Scientist: The target is a MarR family winged helix-turn-helix transcriptional regulator from Pseudomonadota: MDWQRQLNVLLKPLGLTQPQFAILAVCGWLTRDCEQITQHSIANFTGMDRMHISQIVSRLERDGLIEKRIDPQDQRANLLSLSKEGLAQLRIAMPVVEAFDTAFFVKTASRD

The starting nanobody, numbered sequentially, is: AVQLQASGGGFVQPGGSLRLSCAASGFTSSIYMVGWFRQAPGKEREFVSAIFWDTGLPYYADSVKGRFTISRDNSKNTVYLQMNSLRAEDTATYYCAAAKKPGIFRPSNFDYWGQGTQVTVSS

Backbone model:
Amino acid sequence: MDWQRQLNVLLKPLGLTQPQFAILAVCGWLTRDCEQITQHSIANFTGMDRMHISQIVSRLERDGLIEKRIDPQDQRANLLSLSKEGLAQLRIAMPVVEAFDTAFFVKTASRD
Amino acid sequence: AVQLQASGGGFVQPGGSLRLSCAASGFTSSIYMVGWFRQAPGKEREFVSAIFWDTGLPYYADSVKGRFTISRDNSKNTVYLQMNSLRAEDTATYYCAAAKKPGIFRPSNFDYWGQGTQVTVSS
Repeated sequence: MDWQRQLNVLLKPLGLTQPQFAILAVCGWLTRDCEQITQHSIANFTGMDRMHISQIVSRLERDGLIEKRIDPQDQRANLLSLSKEGLAQLRIAMPVVEAFDTAFFVKTASRD
Repeated sequence: AVQLQASGGGFVQPGGSLRLSCAASGFTSSIYMVGWFRQAPGKEREFVSAIFWDTGLPYYADSVKGRFTISRDNSKNTVYLQMNSLRAEDTATYYCAAAKKPGIFRPSNFDYWGQGTQVTVSS
């Protein structure tokens, strides 16, 4: 399936890969109700490999799009949140991804 | 090196329109994307819109989506920002900038900057 490759092309100018966008979007979704979020929360929600999530989160933190802090209730865990820049970049990317998903799905169905 | 010249600013009433131009010269084949940023007094520069140089794929800040349109005239190495339905909060100095590589849409990721052009929206 060509979906991920094409989406990576659209996200590249934004400095994001599809997995990076996915993690940003999940962070935005899970924190909308003031829920605390960890990498474990992301893994449970997405089914993604925890090592892969850790690598993506570290890259997003380095780029200033996600913030980590020590959970005051569990010093072995980090709480994750979108930074102001992370939310802004997500809001730029989201319409592009939504438009692409709609166009891709319709186009694929029409071929069949 | 790339040189950028922004123009087209001015005074306009709320609801009005302006078209900004950003003319690129020099080693323009090195450009990956061109963006517009704006800065109101006492505030940091904020992203407005960007266009991928090769394909013309546009990107917009949430605050301007549906009102602003970015485009490129390849024959003139010029990027335009059509600003419609202008509001008082759009008042700012507008800067065009060019990046040589992909990145998060923040000022530090843009390599070349034009002089600002003032946009003032007031009744």

Colleague: Every structure and effect described here comes from a computed prediction of the interface, not from measurement.

Scientist: The first round makes M33->F and I104->W in the binder. M33 in CDR1 touches target P13, and I104 in CDR3 lies against target G15, L65 and Q89. What happens?

Colleague: Predicted binding is greatly reduced, so the start remains the parent sequence. The variant cannot be placed reliably, perhaps because the added bulk does not fit.

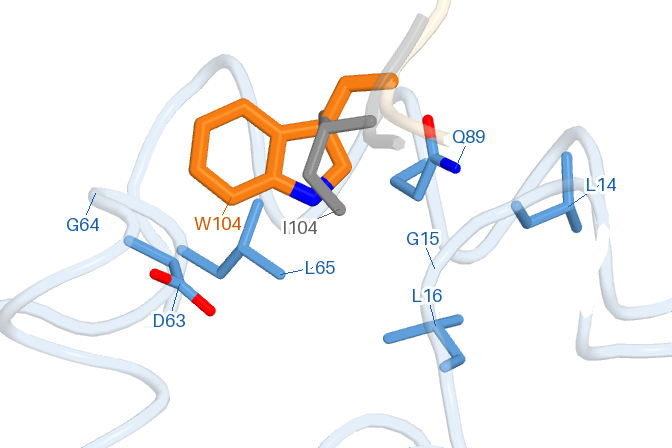
I104->W near target G15, L65 and Q89, with the old side chain gray, the new one orange and target residues blue. Dashes in these pictures mark polar contacts in a single prediction; the discussion ignores those that don't recur across predictions.

Scientist: What about G103->L with R106->H? In CDR3, G103 grazes target P13, L14, G15 and Q89, while R106 hydrogen-bonds to the target's D63 backbone and forms a salt bridge with its E85.

Colleague: The pair underperforms badly in silico and is dropped. No dependable complex emerges. Leucine may crowd the loop, and the shorter, mostly neutral histidine would probably lose the salt bridge.

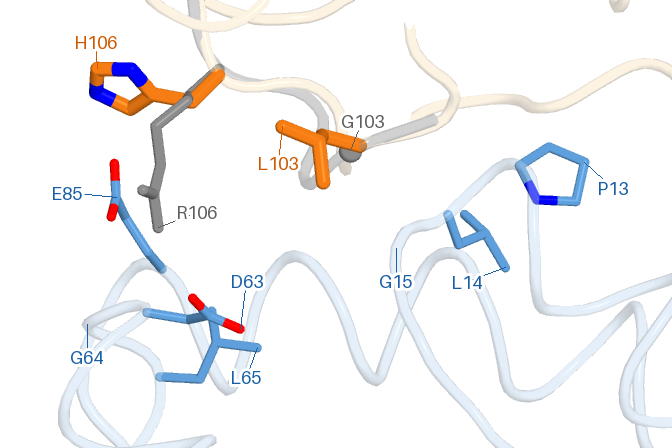
G103->L and R106->H overlaid on the parent's pose, near target P13, D63 and E85.

Scientist: And F105->L with P107->A? Binder F105 contacts target P13, L14 and I92, and its backbone hydrogen-bonds to Q89. P107 has no lasting contact.

Colleague: Predicted binding is improved, and this becomes the parent sequence. L105 loses P13 but keeps the other contacts, and A107 stays off the target. Leucine may fit the hydrophobic patch more easily, or alanine may relax CDR3; their effects cannot be separated.

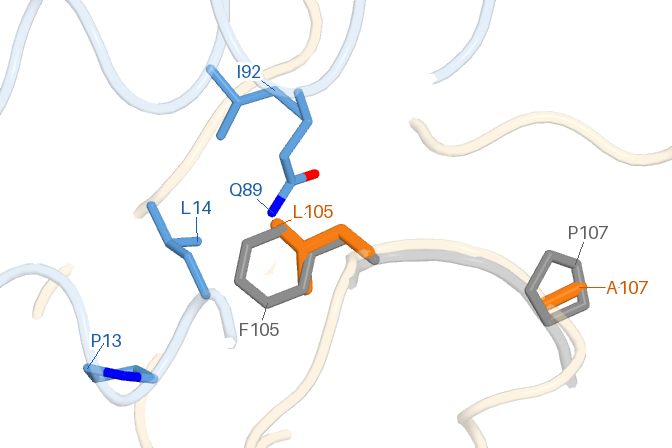
F105->L and P107->A with target P13, L14, Q89 and I92.

Scientist: Next come I104->L and R106->Y. I104 now rests against target L65 and Q89, and R106 holds target D63 and E85.

Colleague: This is a far poorer predicted binder, with no clear placement, so the parent sequence stays. Tyrosine lacks the positive charge, and leucine's different branching may also matter.

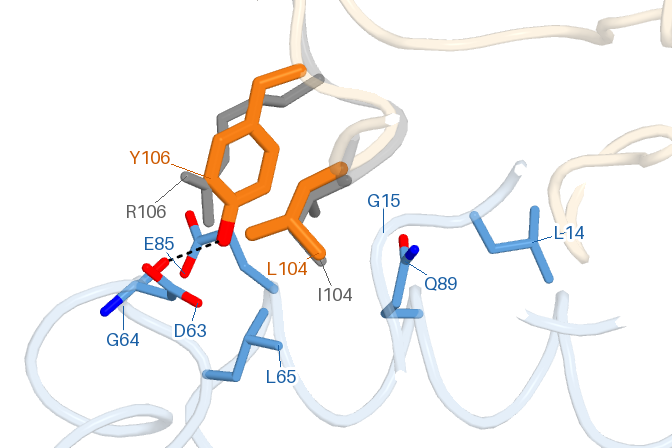
I104->L and R106->Y with target D63, L65, E85 and Q89.

Scientist: How does M33->F fare with Y59->V? M33 touches target P13, and Y59 in CDR2 covers target P13, L14, I92 and V96.

Colleague: It is predicted to bind worse and is not kept. F33 reaches P13 and L14, but V59 retains only I92. Binder F52 gains target L14 and V96, binder L57 gains V96, and binder K65 loses target P95. Those gains probably cannot replace the tyrosine's broad coverage.

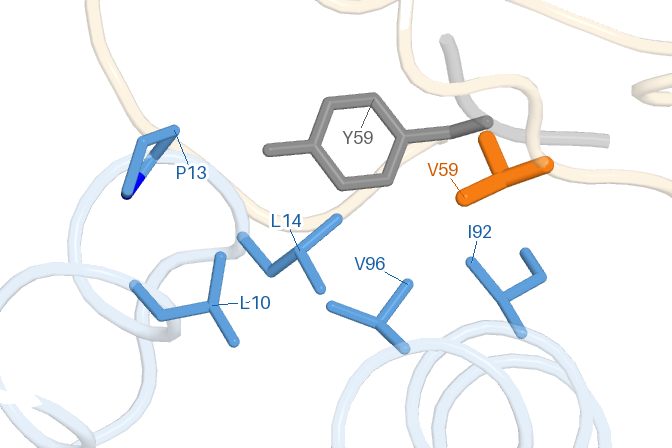
Y59->V with target P13, L14, I92 and V96.

Scientist: Suppose Y59->R, on that same patch, comes with P102->T, where the CDR3 proline meets target K12 and P13?

Colleague: That is computed to be strongly unfavorable and is discarded. The contacts are uncertain, but arginine would bring charge onto a nonpolar surface, and threonine could reshape the loop.

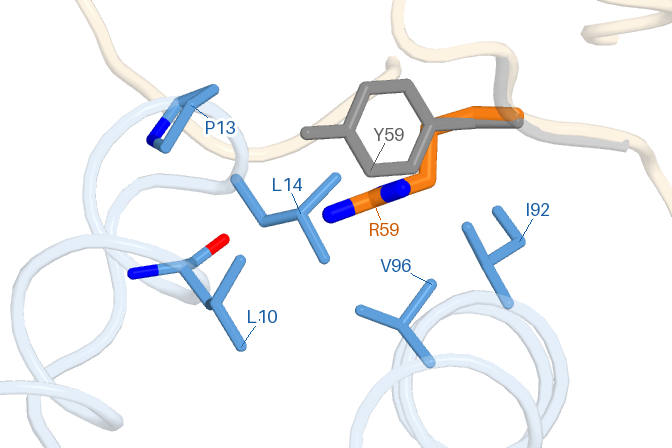
Y59->R overlaid on the parent's pose, near target L14, I92 and V96.

Scientist: What of G103->S and I104->F? G103 now shares a backbone hydrogen bond with target P13, and I104 sits against target L65 and Q89.

Colleague: Predicted binding falls sharply, and the parent sequence stands. There is no trustworthy arrangement to inspect, though the loop tip may lie too close to the target for larger side chains.

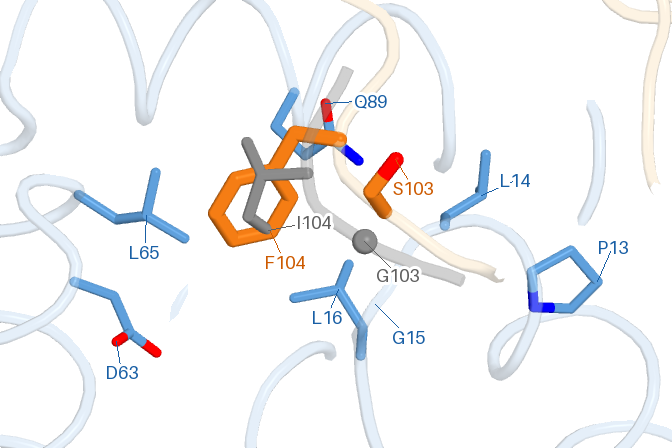
G103->S and I104->F with target P13, G15, L65 and Q89.

Scientist: Then G103->Y with R106->H, changing the glycine bonded to target P13 and the arginine bridging target D63 and E85?

Colleague: The variant is predicted to bind much worse and is set aside. It finds no settled position. As in the second round, crowding, lost charge or both could be responsible.

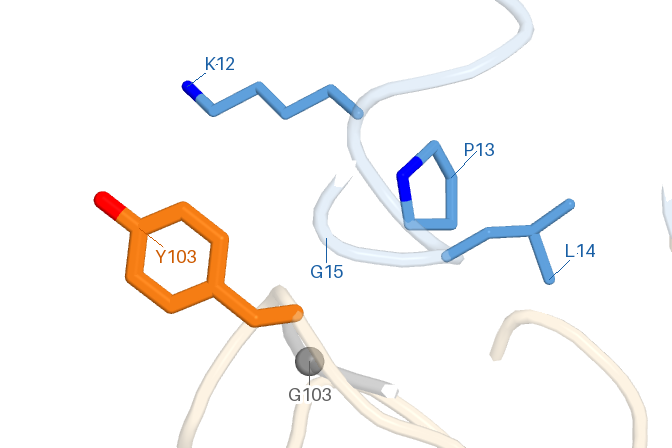
G103->Y overlaid on the parent's pose, near target K12, P13, L14 and G15.

Scientist: Now P102->E and L105->R. The proline contacts target K12 and P13; the leucine contacts target L14 and I92, with its backbone bonded to Q89.

Colleague: They heavily underperform in silico, and neither is retained. No convincing interface forms, plausibly because burying charge in place of nonpolar side chains is costly.

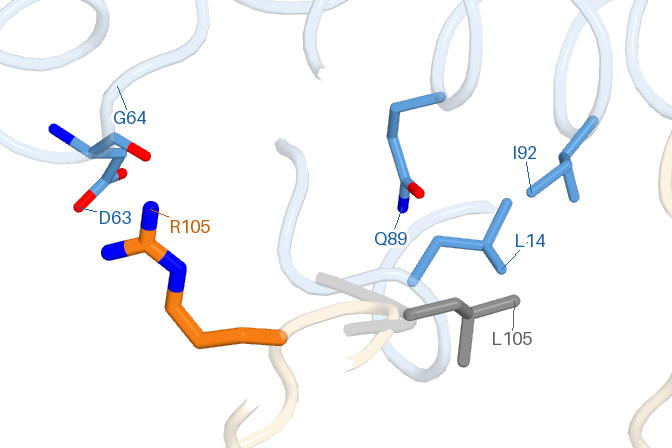
L105->R overlaid on the parent's pose, near target L14, Q89 and I92.

Scientist: How about A99->Q with P102->G? Binder A99 has no persistent contact, while P102 leans on target K12 and P13.

Colleague: This is a better predicted binder and becomes the parent sequence. Q99 makes no steady contact either, and G102 only brushes P13. Binder Y32 and K65 also lose target P13 and P95, respectively. The contacts do not explain the gain.

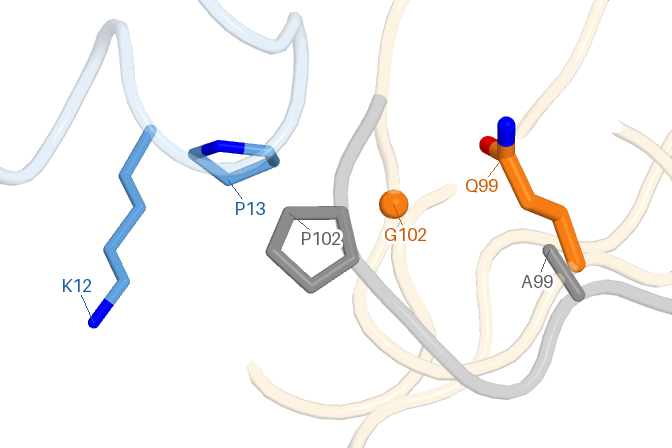
P102->G and A99->Q with target K12 and P13.

Scientist: What follows from L57->R and I104->V? L57 in CDR2 skims target L10, and I104 now meets target D63, L65 and Q89.

Colleague: Predicted binding is much reduced, so both are dropped. The binding mode is unresolved. Valine may fill its site poorly, or arginine may be unwelcome beside L10.

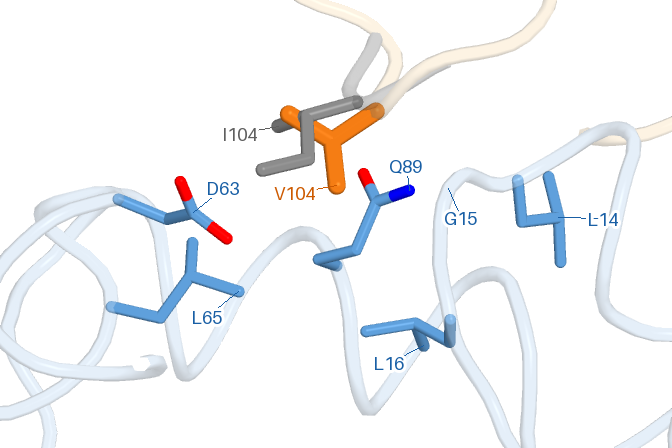
I104->V overlaid on the parent's pose, near target D63, L65 and Q89.

Scientist: And Y59->W with R106->L? Y59 currently covers target L14, I92 and V96, and R106 still engages target D63 and E85.

Colleague: The combination is computed to be highly unfavorable, leaving the parent sequence in place. It yields no credible complex. Leucine cannot make arginine's polar bonds, and tryptophan may be too large.

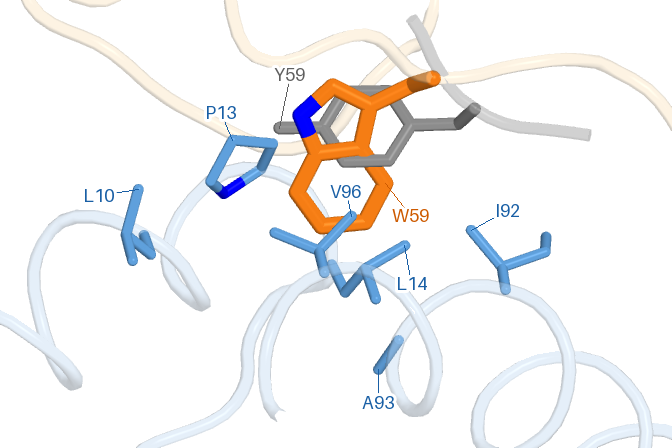
Y59->W with target L14, I92 and V96.

Scientist: Consider G102->N and R106->S. G102 hardly reaches target P13, whereas R106 bonds to target D63 and E85.

Colleague: This one is predicted to bind far worse and goes no further. Its placement is uncertain. Serine is probably too short to span those partners, though asparagine may contribute to the loss.

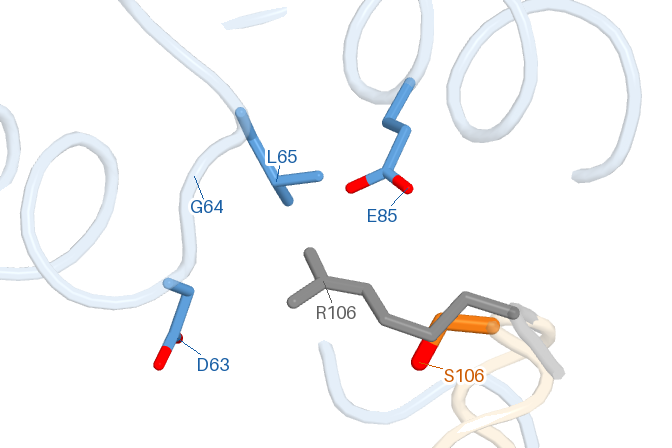
R106->S overlaid on the parent's pose, near target D63 and E85.

Scientist: What if Y59->W accompanies L105->T? Both existing residues press against target L14 and I92.

Colleague: The result is a much poorer predicted binder, also discarded. No reliable contacts can be read, but a bulkier ring and a small polar residue could spoil the shared hydrophobic packing.

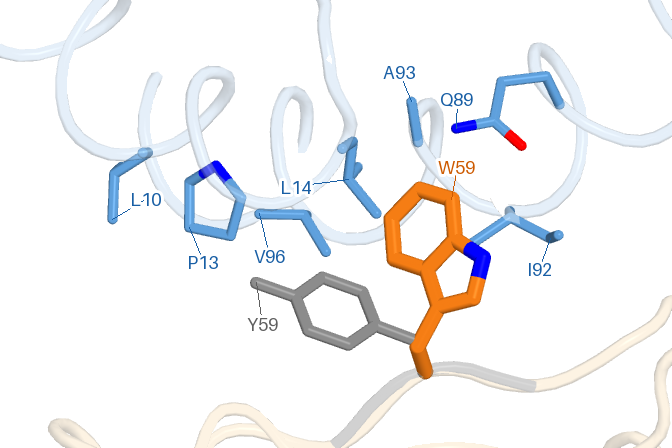
Y59->W overlaid on the parent's pose, near target L14, I92 and V96.

Scientist: And L105->N with R106->Y, replacing the leucine on target L14 and I92 and the arginine at target D63 and E85?

Colleague: It underperforms by a wide margin in silico, so the parent sequence holds. No well-defined complex results, perhaps because nonpolar packing and the salt bridge are lost together.

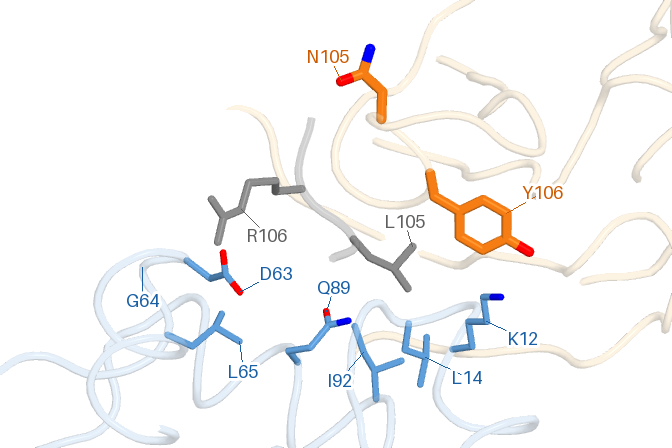
L105->N and R106->Y overlaid on the parent's pose, near target L14, D63 and I92.

Scientist: What do F52->L and G102->P do? F52 in CDR2 rests on target P13, which G102 only grazes.

Colleague: They outperform the parent sequence in silico and are kept. L52 still touches P13, and the restored proline regains target K12 and P13. Binder Y32 and Y59 also return to P13, although binder G103 loses its hydrogen bond there. Closer packing around P13 may be the reason, but neither mutation is tested alone.

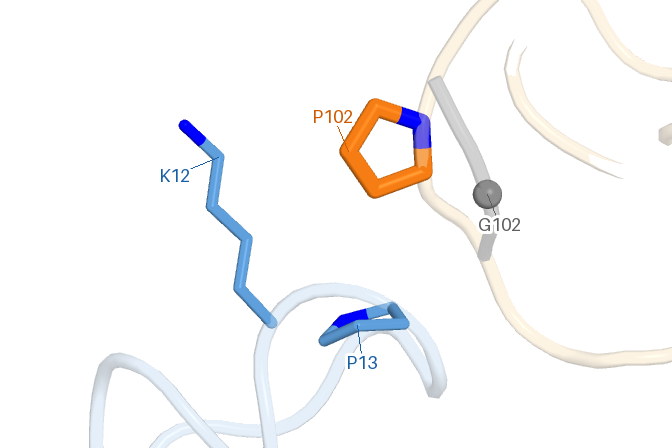
G102->P with target K12 and P13.

Scientist: Which design ranks highest overall?

Colleague: That one, carrying F52->L, A99->Q, F105->L and P107->A. It is predicted to bind far better than the start, with moderate confidence in its interface: AVQLQASGGGFVQPGGSLRLSCAASGFTSSIYMVGWFRQAPGKEREFVSAILWDTGLPYYADSVKGRFTISRDNSKNTVYLQMNSLRAEDTATYYCAAQKKPGILRASNFDYWGQGTQVTVSS

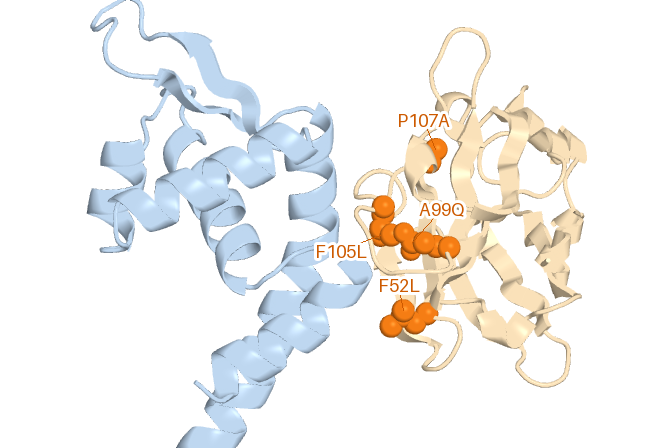
The final complex, with the target pale blue, the binder pale orange and side chains that differ from the start as orange spheres.

Scientist: So what does this target want from a binder?

Colleague: The predictions favor nonpolar coverage of target P13, L14, I92 and V96. Binder Y32, M33, L52 and P102 surround P13, Y59 spans the patch, and L105 meets L14 and I92 while its backbone bonds to target Q89. Framework F47 and D62 add contacts with target I92 and R91, respectively.

In CDR3, they favor glycine at 103, isoleucine at 104 against target G15, L16, L65 and Q89, and a long, positive arginine at 106 for target D63 and E85. Proline and glycine at 102 both appear in improved designs.

They argue against charged or small polar residues on the hydrophobic patch, replacing Y59, enlarging G103, reshaping I104 and removing the charge of R106. Because every round pairs two mutations, these single-position preferences remain inferences.